User: What chemical problem does this site on Corynebacterium methylmalonyl-CoA epimerase pose for a 92-residue minibinder?

Target: MTHDISSIDIPHEYVICLDHVGIAVPDLDAAVEFYRSNFGWVNHHQETNEEQGVVEAMIGPKNLGATDGMVQLLAPLNEDSTIAKFIDKKGPGLQQMCVRTNNIDALSEHLRAQGTRLLYPEPKIGTGGARINFVHPKDANGVLLEITEPAS

Starting binder: NKMTIEEIEAELEYLREFYKKDENAAKNPKKTKKKKRKKFKKFFNGDDDDDDEEDKLNMEFLVMIMMVEMQRRMKSMKKRIKELEEELKKLQ

Backbone model:
């Protein structure tokens, strides 16, 4: 018996890749060096936010393809920062992950149809015009899951 | 592709309005954070008054993310507005 798979609706076609995972670390420079010396990864972008008390580095292989994700290292600038409090409570480690989509509206419709809760009724505008939303952690196996559609 | 004058003016109108909203929010960061905490707390807990410690950590992380994103997009919009203003001047 031959099954015609061309008629199957595959909602996951909207998912491009794992965009990044966020890791809370106590010392940014030490963490960047760990990945550089052991995996040859480079620091593609580093940014300090004094108001929020955080410094971050987007790291990954030197030659990134269009669908290669990165690691977002997040380090505290002071003991009052959100990152410092996370580390104090849970230790250093994975904090969240982000899935990249080419159609956040269609992906959101699918997620809601499955009973998945999204933070915003409509996506929010982020850096560079990206559209973002967040999945409730209790619906995502305890992970704070971000979904992002880069600007076209 | 070159934008038309009408396309440039429409994007400038949108960006200027958006930037002004972000700029006003950035001038009062404590108030802006308080508003975000209220919204996010409702999302995690609904109307339930019980505060889960993990929900509190997730909420504060989301507040941090959204404040950082606001500041980043303001820089981006400021640069884009200047770019479009210069392009419009050349076409007029």
């Amino acid at each position: 018996m031959t099954h015609d798979i061309s008629s199957i609706d595959i909602p996951h076609e909207y998912v491009i890749c794992l965009d990044h995972v966020g890791i809370a670390v106590p010392d940014l420079d030490a963490a960047v060096e760990f990945y550089r010396s052991n995996f040859g990864w480079v620091n593609h972008h580093q940014e300090t936010n004094e108001e929020q008390g955080v410094v971050e580095a987007m790291i990954g292989p030197k030659n990134l393809g269009a669908t290669d994700g990165m690691v977002q290292l997040l380090a505290p600038l002071n003991e009052d920062s959100t990152i410092a409090k996370f580390i104090d409570k849970k230790g250093p480690g994975l904090q969240q992950m982000c899935v990249r989509t080419n159609n956040i509206d269609a992906l959101s419709e699918h997620l809601r149809a499955q009973g998945t809760r999204l933070l915003y009724p409509e996506p929010k505008i982020g850096t560079g015009g990206a559209r973002i939303n967040f999945v409730h952690p209790k619906d995502a196996n305890g992970v704070l899951l971000e979904i992002t559609e880069p600007a076209s | 592709n070159k934008m038309t004058i009408e396309e440039i003016e429409a994007e400038l109108e949108y960006l200027r309005e958006f930037y002004k909203k972000d700029e006003n929010a950035a001038k009062n960061p404590k108030k802006t954070k308080k508003k975000k905490r209220k919204k996010f707390k409702k999302f995690f807990n609904g109307d339930d008054d019980d505060d889960d410690e993990e929900d509190k950590l997730n909420m504060e992380f989301l507040v941090m993310i959204m404040m950082v994103e606001m500041q980043r997009r303001m820089k981006s919009m400021k640069k884009r507005i200047k770019e479009l203003e210069e392009e419009l001047k050349k076409l007029q």

Reply: The site mixes greasy surfaces with charged side chains, so a binder must cover the former without leaving the latter buried and unpaired. All structures and outcomes here are computational predictions, not measurements.

User: How does a mutant with the binder substitutions E54M and M64I compare with the start?

Reply: It ranks about the same, so the start remains the incumbent. On helix 3, M54 gives up the salt bridge to target K90, while I64 trades target Q52 and V54 for F86. Binder E53 also loses its bridge to target K89.

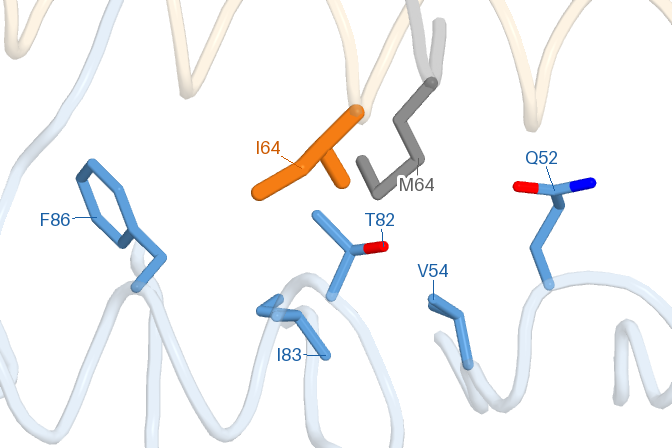
M64I near target Q52, V54, T82, I83 and F86, with the old side chain gray, the new one orange and target residues blue. In every panel, a dashed line is a polar contact in that particular model; the text follows the consensus of the predictions, so the two can differ.

User: What about E53D with L62F?

Reply: That mutant ranks worse. The shorter D53 hardly reaches target K89, losing the salt bridge, and the bulkier F62 exchanges target F134 for L144. Either could be responsible.

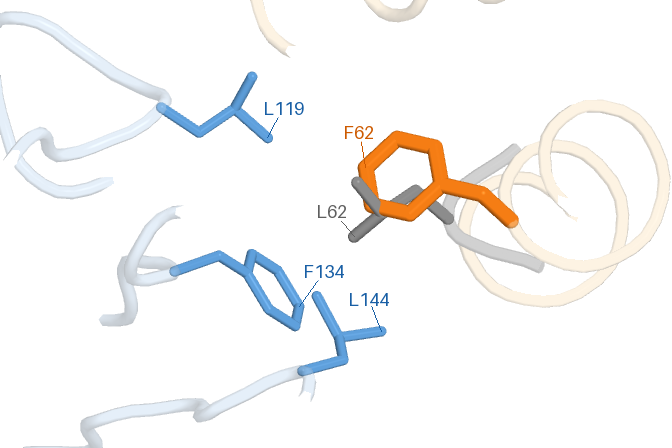
L62F beside target L119, F134 and L144.

User: And D52S, F61M and I65M?

Reply: Together they are predicted to boost binding, making this the incumbent. M61 leaves target L74 for F86 while keeping T82, I83 and Q95, and M65 adds target Q96 to its F134 contact. Flexible methionines may fit this uneven surface more closely. In a loop, S52 loses only a marginal contact with target K138. No substitution can be credited alone.

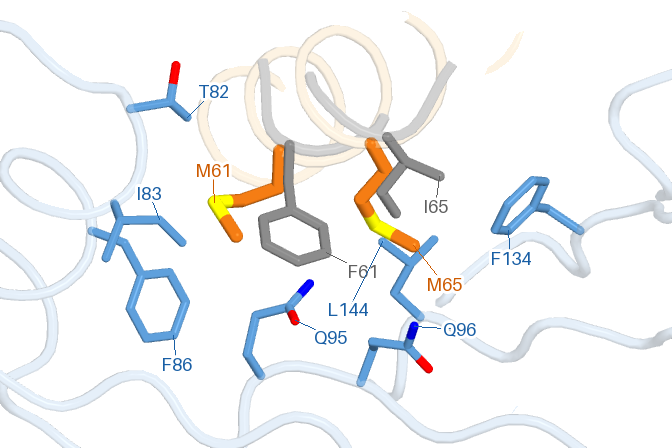
F61M and I65M among target T82, I83, F86, Q95, Q96, F134 and L144.

User: What do P29S and E60Y do?

Reply: They are predicted to diminish binding. On helix 2, S29 hydrogen-bonds to target E51, where proline simply rested against it. Binder position 60 only grazes target T82 either way. The contacts leave the decline unexplained.

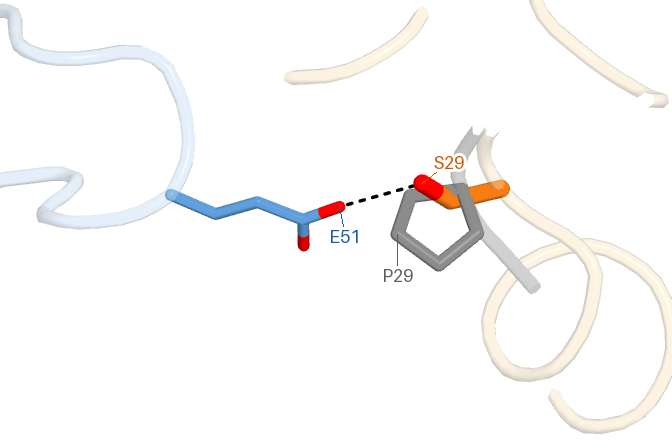
P29S next to target E51.

User: How about F18R, E53Y and R72L?

Reply: This combination ranks worse. R18, on helix 1, still touches target I125. Y53 and L72 also stay in contact but cannot form the salt bridges to target K89, E47 and E56, which probably accounts for the drop.

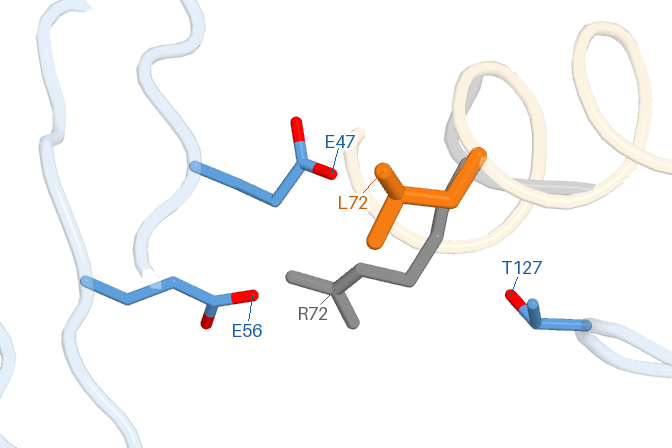
R72L with target E47, E56 and T127.

User: What happens with F18Q and V68M?

Reply: The ranking is essentially unchanged, and the incumbent stays. Q18 lets go of target I125, and M68 keeps target Q52 but loses N49. Those lost contacts may matter little.

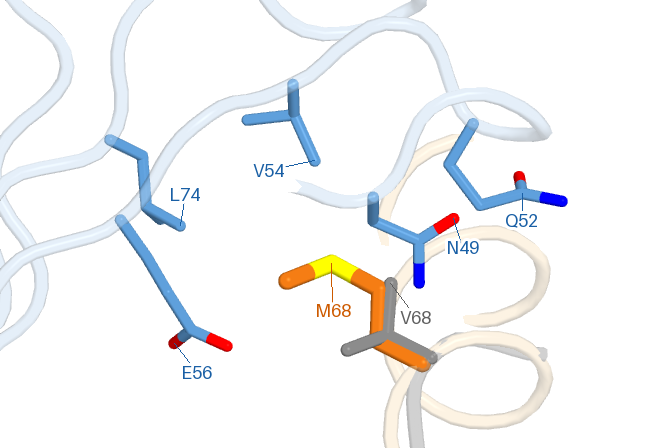
V68M near target N49, Q52, V54, E56 and L74.

User: And K33M with F44I?

Reply: The pair ranks better and is carried forward. Both lie on helix 2. M33 settles against target Q52, which the lysine only brushed, while I44 preserves the backbone hydrogen bond to target H136 and the contact with P137. Binder M61 and L62 also gain target L144, so the benefit may be partly indirect.

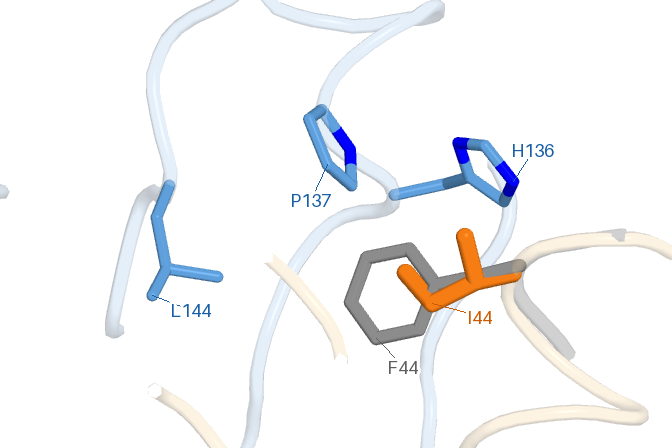
F44I beside target H136, P137 and L144.

User: What of E13K and I81M?

Reply: Predicted binding holds level, so neither is kept. These positions, on helices 1 and 3, have no lasting contact with the target before or after.

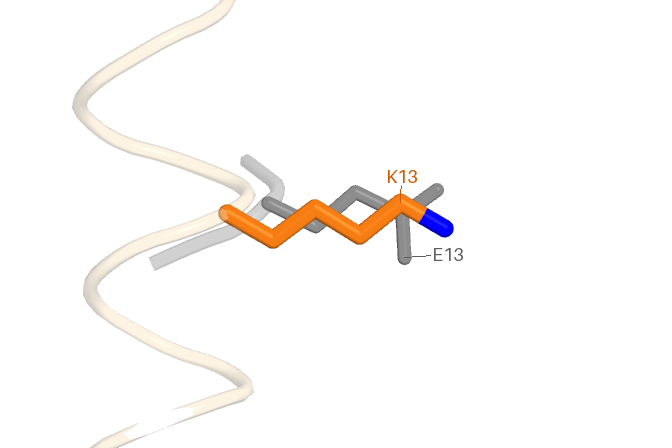
E13K, with no target residue close enough to draw.

User: How do F18M, M33K and M61F fare?

Reply: They rank far worse. M18 loses target I125, and K33 hydrogen-bonds to target Q52 instead of lying against it. F61 gains target L74 and Q96 but abandons T82 and F86. Losing I125 was tolerated earlier, so the reversions at 33 and 61 are the likelier causes.

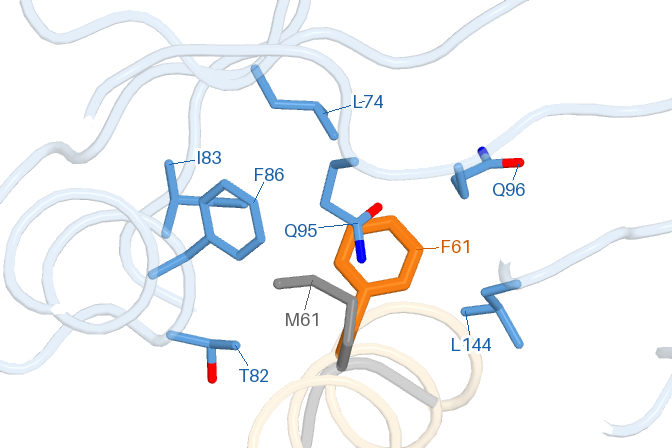
M61F among target L74, T82, I83, F86, Q95, Q96 and L144.

User: What about E53Y, L57H and M66K?

Reply: These are predicted to diminish binding sharply. Y53 reduces the salt bridge with target K89 to a hydrogen bond, and H57 trades target F86 for K89. Where M66 nestled among target Y120, K124, I132 and F134, lysine retains only F134. A charge in that largely greasy patch is plausibly costly, though this mutant does not isolate it.

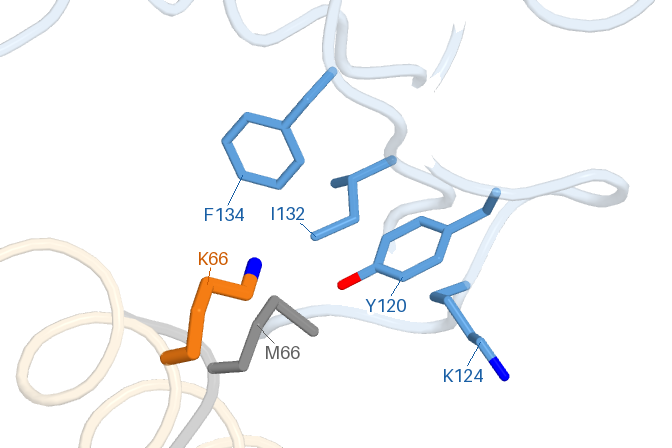
M66K with target Y120, K124, I132 and F134.

User: And E53M, M64V and R72M?

Reply: The mutant ranks worse than the incumbent. Both methionines touch the target, but the salt bridges to its K89, E47 and E56 disappear. The smaller V64 keeps target T82 and loses Q52 and I83. Nonpolar contact seems a poor replacement for charge pairing here.

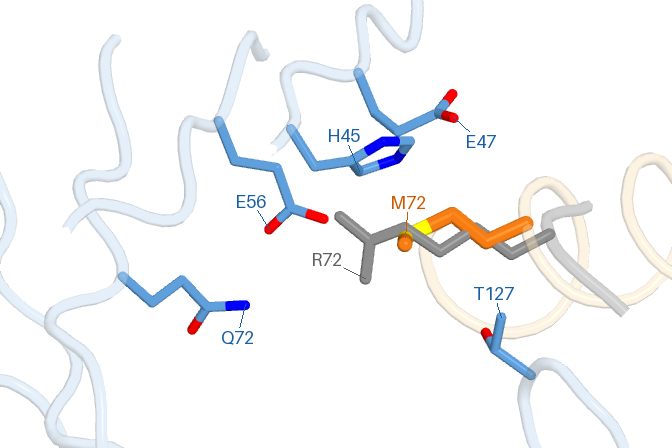
R72M near target H45, E47, E56, Q72 and T127.

User: What follows from N58Q and K75L?

Reply: There is no appreciable change in rank, and the incumbent stands. Q58 keeps target P137 and adds a hydrogen bond to the backbone of target G142. L75 forfeits a salt bridge to target E47, as does binder R72. Gains and losses may cancel.

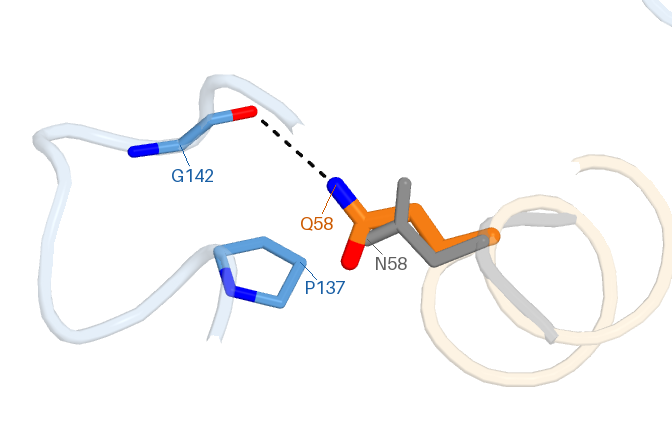
N58Q beside target P137 and G142.

User: How about I44T with L62F?

Reply: Predicted binding diminishes. T44 touches target H136 but loses the backbone hydrogen bond and the P137 contact. F62 exchanges target L144 for L119, while binder F40 loses target L119 and Y120, suggesting that the larger ring displaces its neighbors.

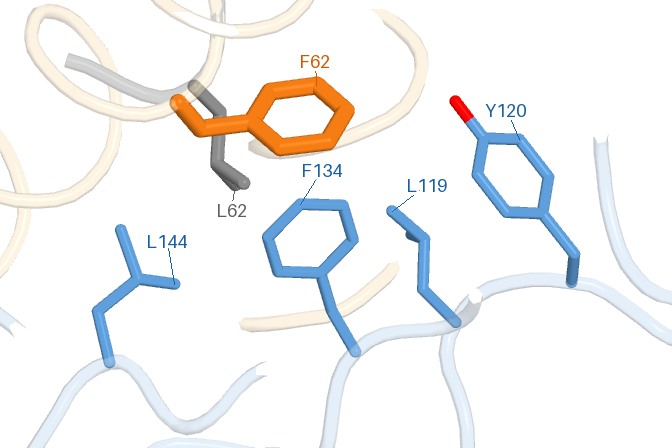
L62F among target L119, Y120, F134 and L144.

User: What do F18Y, F43Y and V68T give?

Reply: A mutant that ranks worse. Y18 keeps target I125, and Y43 on helix 2 adds hydrogen bonds to the target backbone at R117, L119 and H136. However, T68 only skims target N49 and Q52, and binder I44 loses target P137. Burying new polar groups may cost more than their bonds repay.

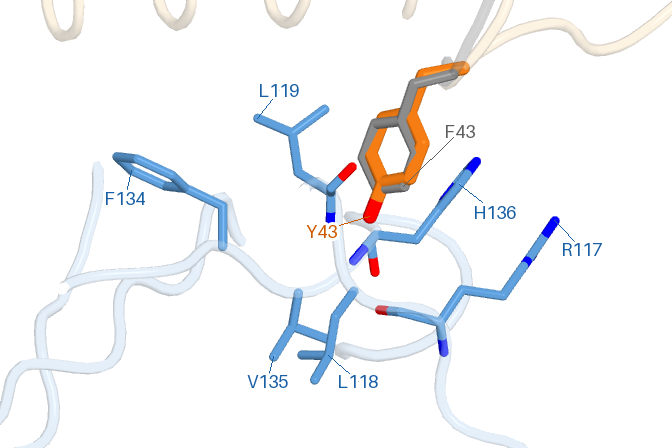
F43Y with target R117, L118, L119, F134, V135 and H136.

User: And F18Y and F43Y with E53Q?

Reply: This also ranks worse. Both tyrosines hydrogen-bond to the target backbone, Y18 at I125 and Y43 at L119 and H136, but binder I44 again loses target P137. Neutral Q53 cannot form the salt bridge with target K89. The tyrosines are common to both mutants, though never tested alone.

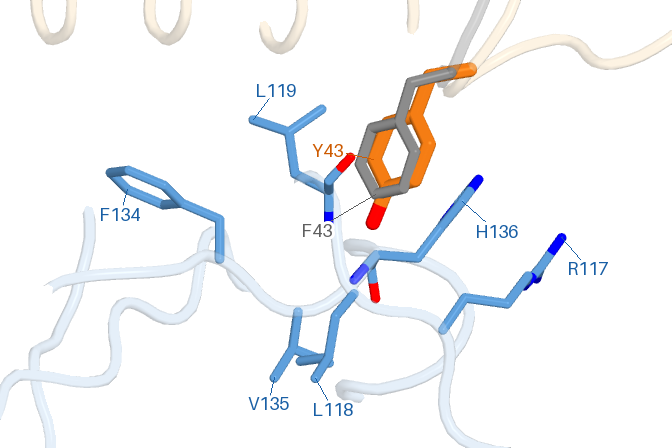
F43Y near target R117, L118, L119, F134, V135 and H136.

User: Which design ranks best overall, and what does this target want?

Reply: The incumbent, carrying K33M, F44I, D52S, F61M and I65M, ranks better than the start and has a confidently predicted interface.

Final binder: NKMTIEEIEAELEYLREFYKKDENAAKNPKKTMKKKRKKFKKFINGDDDDDSEEDKLNMEMLVMMMMVEMQRRMKSMKKRIKELEEELKKLQ

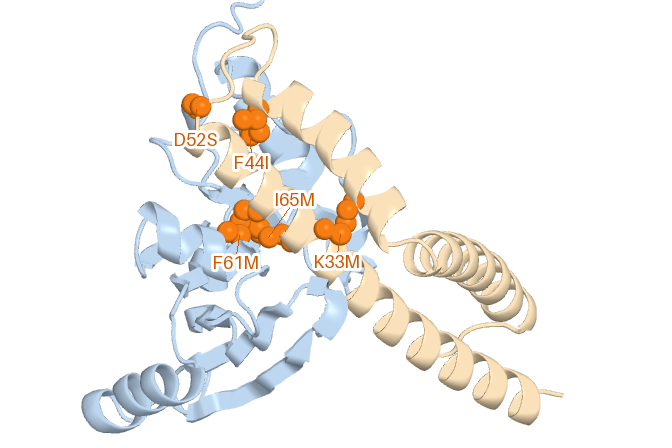
The final complex, with the target pale blue, the binder pale orange and side chains that differ from the start as orange spheres.

The predictions favor a nonpolar core on binder helix 3: methionines at 61, 64, 65 and 66 and leucines at 57 and 62, covering target I83, F86, I132, F134 and L144. On helix 2, they favor M33 against target Q52, and F40, F43 and I44 along target L119, Y120, H136 and P137.

Around that core, they favor complementary charges, with binder E53 facing target K89 and binder R72 facing target E47 and E56. Every mutant replacing either ranks worse, although individual bridges sometimes vanish without penalty.

They argue against phenylalanine at binder 61 or 62, lysine at 66, and trading nonpolar contact for extra hydrogen bonds. Since the substitutions always come in groups, these single-position preferences remain inferences.